Q: A phenylalanine on a strand of the target, a putative quinol monooxygenase, lies against several side chains of an 84-residue minibinder.

Target sequence: MIKMTLSALALGLAGVGVTTIPAAAQTPAPTYRQLDAGEHALVVRFTVLPEQRENFLRVMKARIADSRTHPAVVDFRILATADPLVFQGFESFTSRAAFQEFARTPQSHAFLTEMKSILARYLEVSFLTPLP

Starting binder: MRRLSRRDRRLLKRALRRAVRARRRGRPARVVEQSDDALIIVVEDPATDKFMVMIYVTPDGDPDDFETDFLDLTLEEAEELLAA

The predicted pose of the binder on its target:
Amino acid sequence: MIKMTLSALALGLAGVGVTTIPAAAQTPAPTYRQLDAGEHALVVRFTVLPEQRENFLRVMKARIADSRTHPAVVDFRILATADPLVFQGFESFTSRAAFQEFARTPQSHAFLTEMKSILARYLEVSFLTPLP
Amino acid sequence: MRRLSRRDRRLLKRALRRAVRARRRGRPARVVEQSDDALIIVVEDPATDKFMVMIYVTPDGDPDDFETDFLDLTLEEAEELLAA
Repeated sequence: MIKMTLSALALGLAGVGVTTIPAAAQTPAPTYRQLDAGEHALVVRFTVLPEQRENFLRVMKARIADSRTHPAVVDFRILATADPLVFQGFESFTSRAAFQEFARTPQSHAFLTEMKSILARYLEVSFLTPLP
Repeated sequence: MRRLSRRDRRLLKRALRRAVRARRRGRPARVVEQSDDALIIVVEDPATDKFMVMIYVTPDGDPDDFETDFLDLTLEEAEELLAA
């Protein structure tokens, strides 16, 4: 049995002509920034029980909405992975103290309480600092 | 920490022992311990080169009555707490 690689798009097309788009019609380029010195960041891995996946998504949707109302939060991105039961979060805050104030809120306590019955394994957290 | 039960103090010590052991083995601490009424998180804080310890307690299992504390512990301070 010959192993087949499904690498699509092996076609090398030479660029033919350059089309300029008027500046007024162009979609703005996305912007990004590095975190500033003093900002606090963390990554979180959520591994959920199969029977709790829909509950996780519902609870997480509410958590994301709550995070948008808090001035401490810079980023609050929760991402799916190739494993349907594993999700990765990247969270960042204006400062270490701002993170702690966010963590002290009733909404943060409620979230962590709900995770006790949703997660298949303990929450996995790593703290990060901005590059110099 | 004035409000930790004997059970929750033991849970905190277990979390700290795991964090200290990880650090001594050259690995970052990434520890979570939990019980019905407590969640203890110990992670390396690269901004301070200390453990950040988050202690979430729900006394008597009441989700509406909660307390969160943070400790910043050097390796030495964590070891002193374990020895006490």

What surrounds it?

A: That is Phe127, and the site spans its strand and a neighbouring helical stretch. Residues numbered 96 and above are the target's, and lower numbers are the binder's unless noted. The binder presents mainly a four-stranded sheet. All structures and binding outcomes here are computed by a prediction model, not measured. Each round changes the template, the best design at that point, and is compared with it.

Q: What does Thr58Glu do in a binder loop?

A: It is predicted to be very damaging. Thr58 has no lasting target contact, whereas glutamate hydrogen-bonds to His109 and pairs with Lys116. Asp45 loses Phe127, however, so these attractive polar contacts may come at a cost to the fit elsewhere.

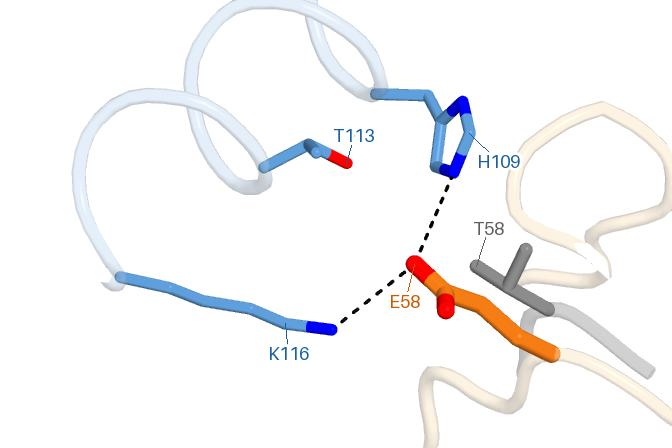
Thr58Glu near His109, Thr113 and Lys116, with the old side chain gray, the new one orange and target residues blue. Only one of the repeated predictions is pictured each time, with dashes for its possible hydrogen bonds; the discussion ignores those that don't recur across predictions.

Q: And Glu33Arg/Phe66Trp?

A: The pair comes out about level in the prediction, so the template stays. Position 33, in the first strand, only grazes Tyr122 either way. In its loop, the larger tryptophan keeps the phenylalanine's contacts with Pro106 and His109 and adds Arg104 and Thr105, without evident benefit.

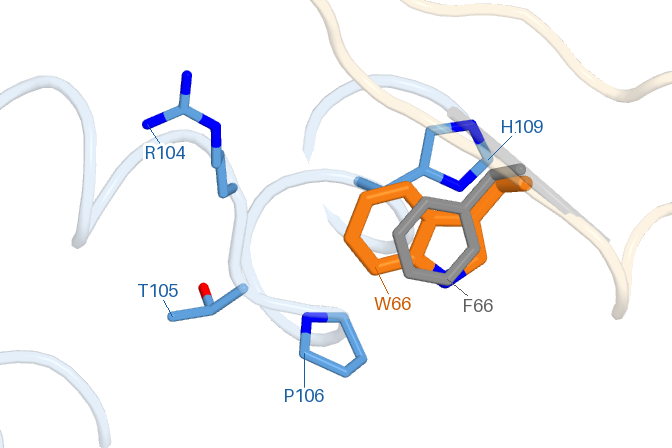
Phe66Trp beside Arg104, Thr105, Pro106 and His109.

Q: How does Asp45Met/Phe66His fare?

A: It is far inferior by the score, and the binder cannot be placed reliably. Methionine cannot keep the second strand's salt bridge from Asp45 to Arg96, and histidine offers Pro106 a smaller, more polar ring. Either could be responsible.

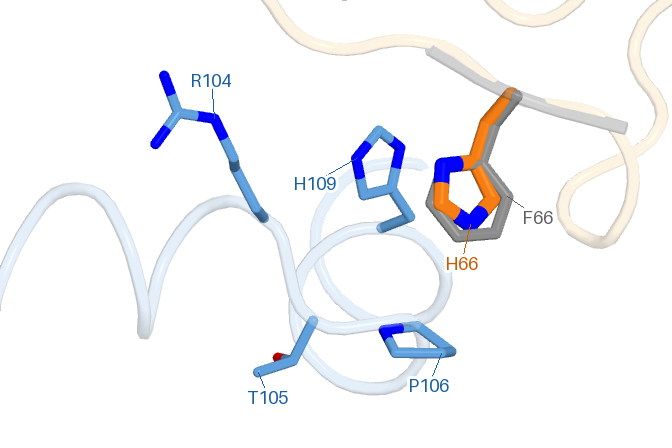
Phe66His with Arg104, Thr105, Pro106 and His109.

Q: What about Ala47Gly/Thr48Gly, in the loop after the second strand?

A: That is expected to reduce affinity. Light touches from Ala47 to Thr129 and Thr48 to Arg96 vanish, while Val43 loses Val125 and Asp45 loses Phe127. Consecutive glycines may loosen the loop and the strand leading into it.

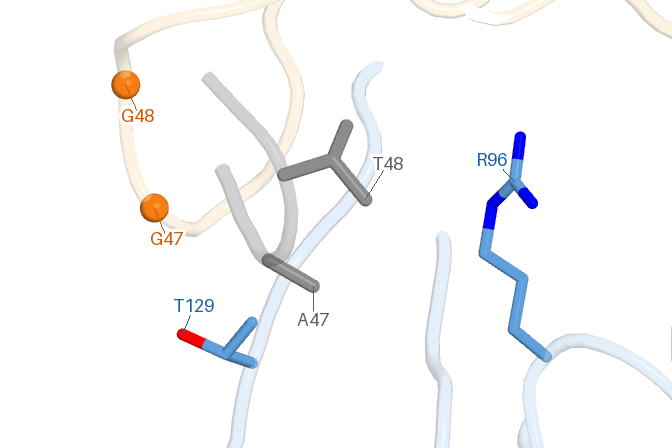
Ala47Gly/Thr48Gly near Arg96 and Thr129.

Q: What happens with Arg30Gln/Thr48Ser?

A: It comes out behind in the prediction. In the first strand, glutamine trades the Arg30 salt bridge with Glu124 for a hydrogen bond to the Val125 backbone. Ser48 has no persistent contact, and Asp45 again leaves Phe127. The two changes' effects cannot be separated.

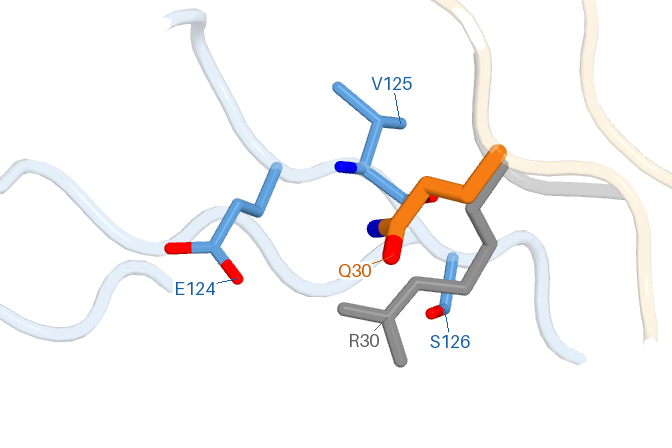
Arg30Gln beside Glu124, Val125 and Ser126.

Q: And Glu67Asn, in the fourth strand?

A: It is inferior by the score. Both residues only brush His109, so the local contacts explain little, although a negative charge is removed. Farther off, Met52 loses Phe99 and Asp45 loses Phe127.

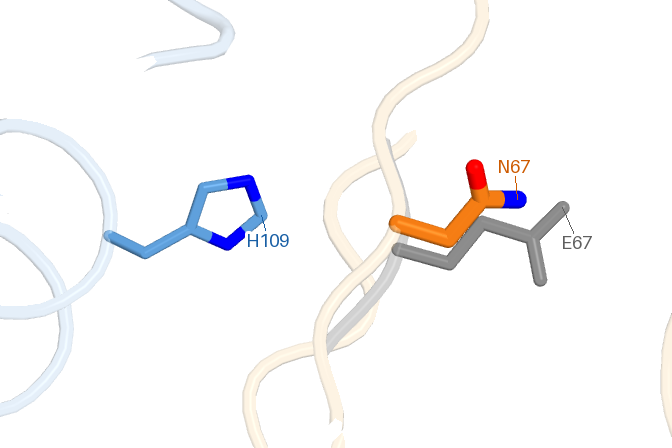
Glu67Asn near His109.

Q: What does Ala47His/Tyr56His give?

A: The prediction puts it behind the template. His47 rests against Thr129. In the third strand, His56 keeps the tyrosine's contact with His109, adds a hydrogen bond to it and reaches Leu112. Asp45 slips off Phe127, but the contacts do not show which change is costly.

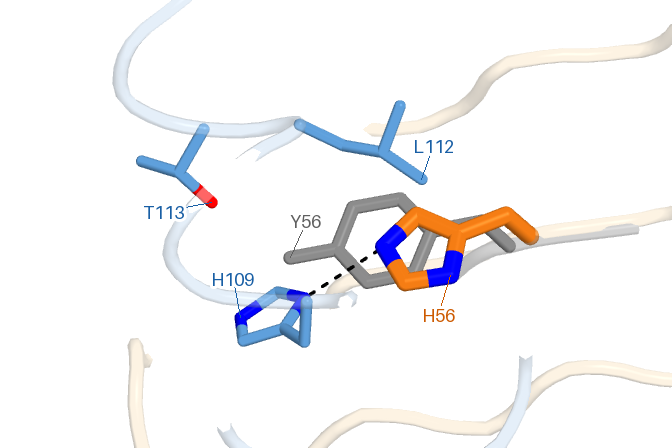
Tyr56His with His109, Leu112 and Thr113.

Q: How about Glu67Asn/Phe70Lys?

A: It is expected to reduce affinity sharply, and no dependable complex emerges. Phe70, in the fourth strand, normally lies across Gln100, Ala103 and Arg104. Lysine replaces that flat ring with a positive charge near target arginines, a plausible problem, though Glu67Asn already carries a penalty.

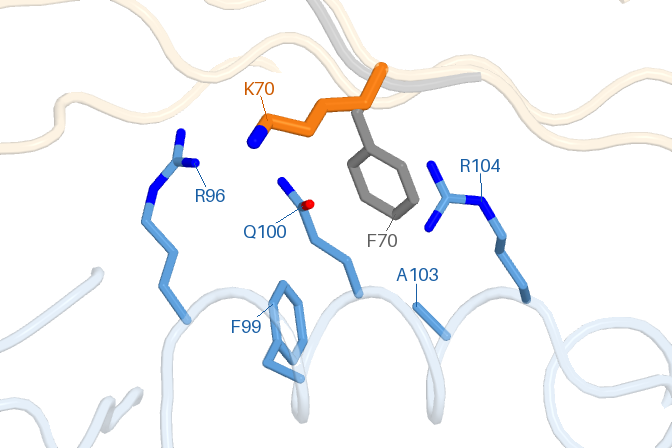
Phe70Lys, with the variant laid onto the earlier design's pose, near Arg96, Gln100, Ala103 and Arg104.

Q: And Phe70Tyr alone?

A: It falls far behind in the prediction, with the binder's placement uncertain. Only a hydroxyl is added, which suggests that the patch around Ala103 has no room or no hydrogen-bond partner for it.

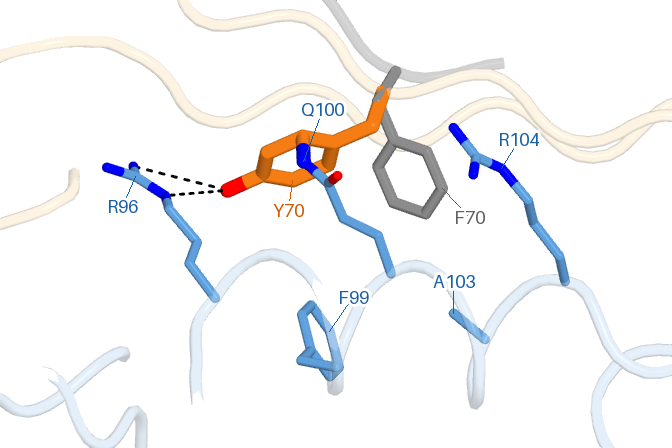
Phe70Tyr beside Phe99, Gln100, Ala103 and Arg104.

Q: What comes of Val32Leu/Ala47Arg?

A: The pair is predicted to be severely damaging and yields no trustworthy arrangement. Val32 in the first strand normally sits against Tyr122. Leucine is longer and less suited to strands, while arginine brings bulk and charge near Thr129. Neither can be singled out.

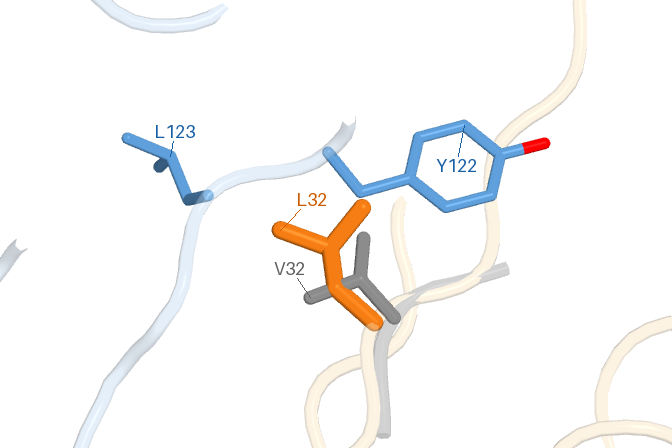
Val32Leu with Tyr122 and Leu123.

Q: And Leu39Met/Pro46Val?

A: It is inferior by the score. In the second strand, methionine keeps the leucine's contact with Leu112 and adds Lys116. Val46 gives up the proline's contacts with Phe127, Leu128 and Thr129. Losing that rigid loop residue is a plausible cause, though it is not isolated.

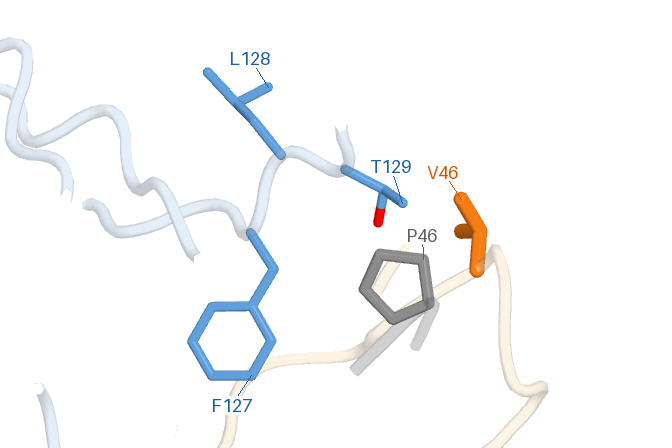
Pro46Val near Phe127, Leu128 and Thr129.

Q: What does Phe66Trp do without Glu33Arg?

A: It is expected to reduce affinity. Here tryptophan touches only His109, abandoning Pro106, and the contacts from Asp45 to Phe127 and Met52 to Phe99 disappear. Its broader reach alongside Glu33Arg therefore seems not to be a dependable feature of the ring.

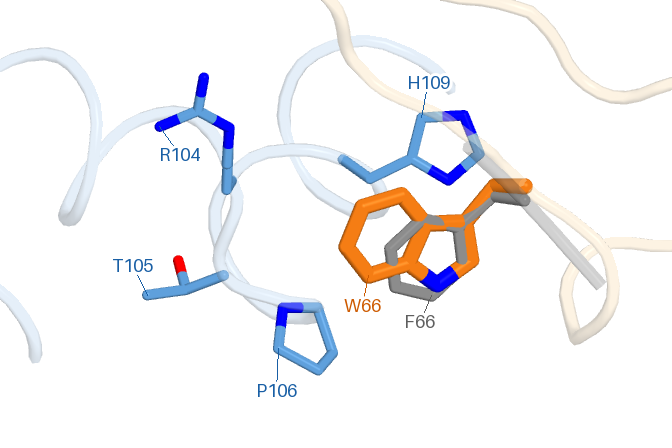
Phe66Trp near Arg104, Thr105, Pro106 and His109.

Q: How does Arg30Gln/Asp72Glu compare?

A: It is predicted to be tolerated, scoring about the same, and is not carried forward. Gln30 again bonds to the Val125 backbone, and the longer Glu72 preserves the fourth strand's salt bridge with Arg96. The bridge to Glu124 thus looks dispensable, at least in this pairing.

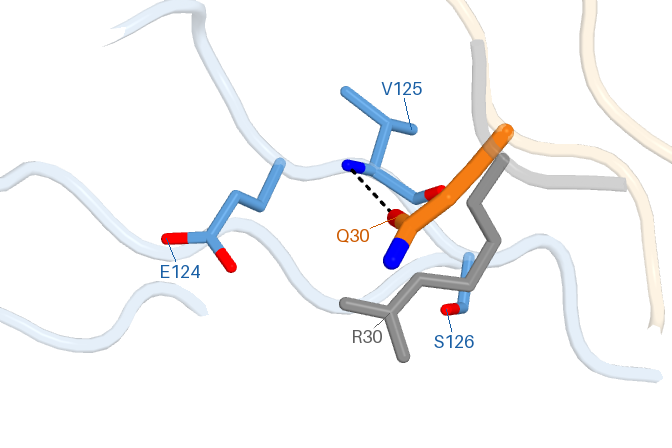
Arg30Gln with Glu124, Val125 and Ser126.

Q: And Ser35Thr/Phe66Tyr?

A: That comes out far behind in the prediction. The first strand's backbone hydrogen bond between Ser35 and Lys116 is lost, and Asp36 makes one instead. Tyr66 still meets Pro106 and His109. These modest shifts do not explain so large a drop.

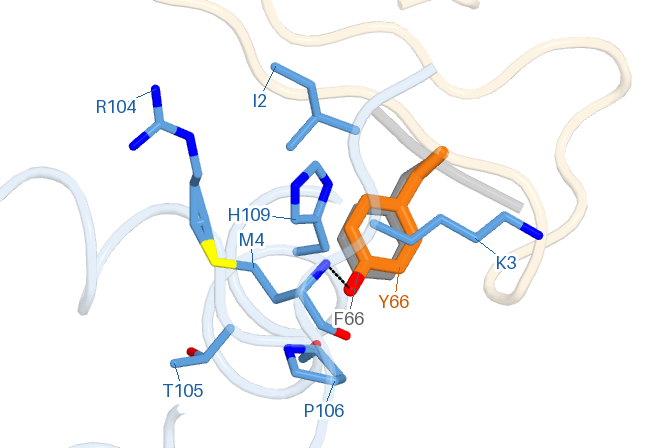
Phe66Tyr, with the old binder laid onto the new pose, near the target's Ile2, Lys3, Met4, Pro106 and His109.

Q: What about Val32Arg?

A: It is expected to reduce affinity greatly, leaving no well-defined binding position. A long, charged chain replaces the compact valine against Tyr122. Together with the leucine variant, this hints that space here is limited.

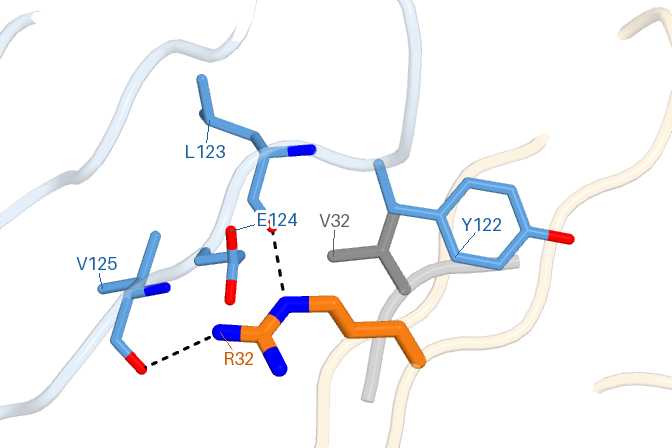
Val32Arg beside Tyr122, Leu123, Glu124 and Val125.

Q: And Leu39Ile?

A: It is far superior by the score and becomes the template. Isoleucine keeps Leu112 and adds Lys116, while Val32 gains Leu123, Met52 gains Gln100 and Asp36 forms a backbone hydrogen bond with Lys116. Methionine also reached Lys116, so that contact may not be the whole reason. Isoleucine branches close to the backbone, which favors strands and may seat the sheet better.

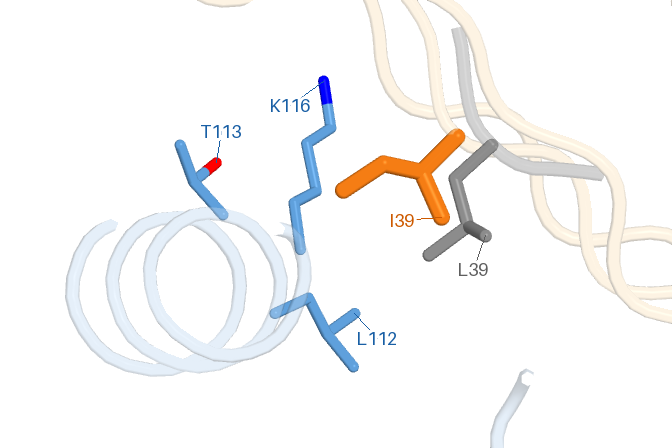
Leu39Ile with Leu112, Thr113 and Lys116.

Q: What does Gln34Ser/Phe70Leu do on that template?

A: It is predicted to be damaging. Gln34 in the first strand lies along Lys116 and Tyr122, whereas serine only skims Lys116. Leu70 retains Gln100 and Arg104 but misses Ala103. Both changes shrink the contact surface, and either could account for the decline.

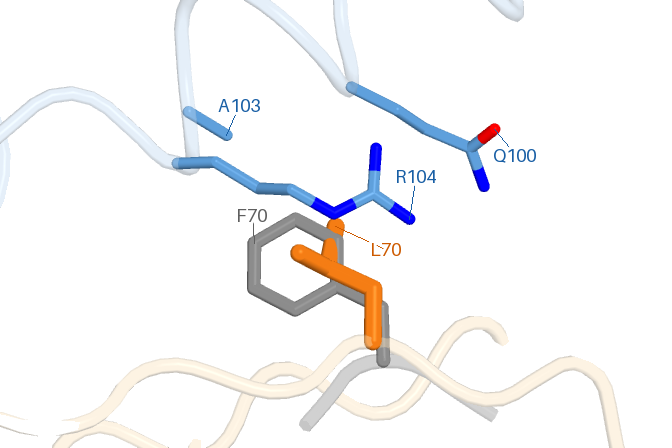
Phe70Leu beside Gln100, Ala103 and Arg104.

Q: And Arg30Ser/Thr48Ile?

A: The pair is expected to enhance affinity and becomes the template. With Ile39 present, Arg30 has no salt bridge and only brushes Val125 and Ser126, while serine hydrogen-bonds to the Val125 backbone. Ile48 touches Arg96 less than threonine does. The new bond may help, but Gln30 made it without a gain, so the credit belongs to the pair.

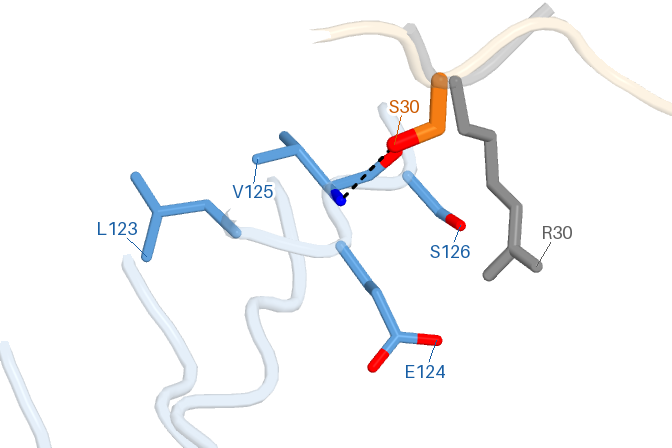
Arg30Ser with Leu123, Glu124, Val125 and Ser126.

Q: What about Val32Ser?

A: It is predicted to be tolerated, with no real gain, so valine stays. Serine still meets Tyr122 and adds a hydrogen bond to the Leu123 backbone. Small size seems to matter more here than hydrophobicity.

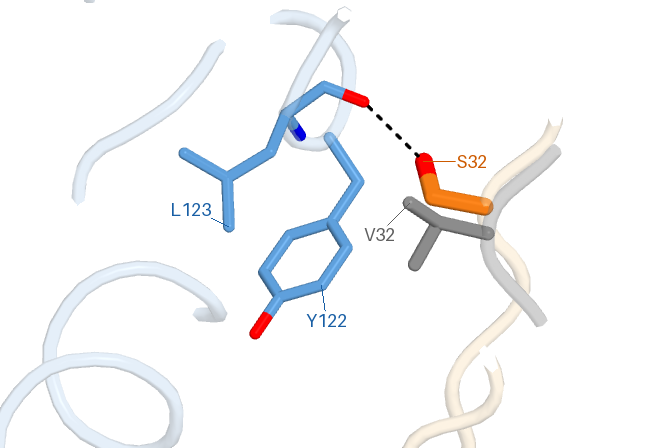
Val32Ser beside Tyr122 and Leu123.

Q: Which design is best overall?

A: The one carrying Arg30Ser/Leu39Ile/Thr48Ile. It comes out far ahead of the start in the prediction, with a confidently modelled interface.

Final binder: MRRLSRRDRRLLKRALRRAVRARRRGRPASVVEQSDDAIIIVVEDPAIDKFMVMIYVTPDGDPDDFETDFLDLTLEEAEELLAA

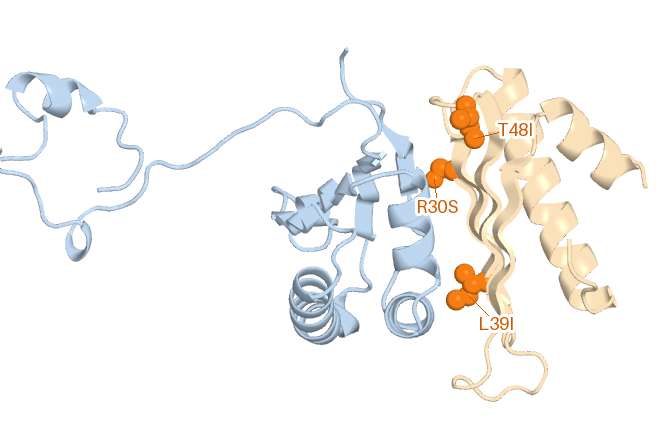
The final complex, with the target pale blue, the binder pale orange and the side chains at Arg30Ser/Leu39Ile/Thr48Ile as orange spheres.

Q: What does this target want from a binder?

A: The predictions favor a closely fitting, largely nonpolar sheet with polar contacts at its edges. Against the helical part, that means isoleucine at 39 for Leu112 and Lys116, phenylalanine at 70 over Ala103, and phenylalanine at 66 beside Pro106 and His109. Ile41, Met52, Met54 and Tyr56 fill out this face. Val43, Asp45 and Pro46 cover Phe127, and acidic residues at 45 and 72 pair with Arg96. Along the first strand, the favored pattern is a small residue at 32, glutamine at 34, and serine at 30 bonding to the Val125 backbone, accompanied by isoleucine in the loop at 48.

The predictions disfavor long side chains at 32, tyrosine at 70, tryptophan alone at 66, glutamate at 58, asparagine at 67 and paired glycines at 47 and 48. Several weaker variants also lose the contact between Asp45 and Phe127, so a new hydrogen bond or salt bridge is best judged by what happens to the rest of the interface.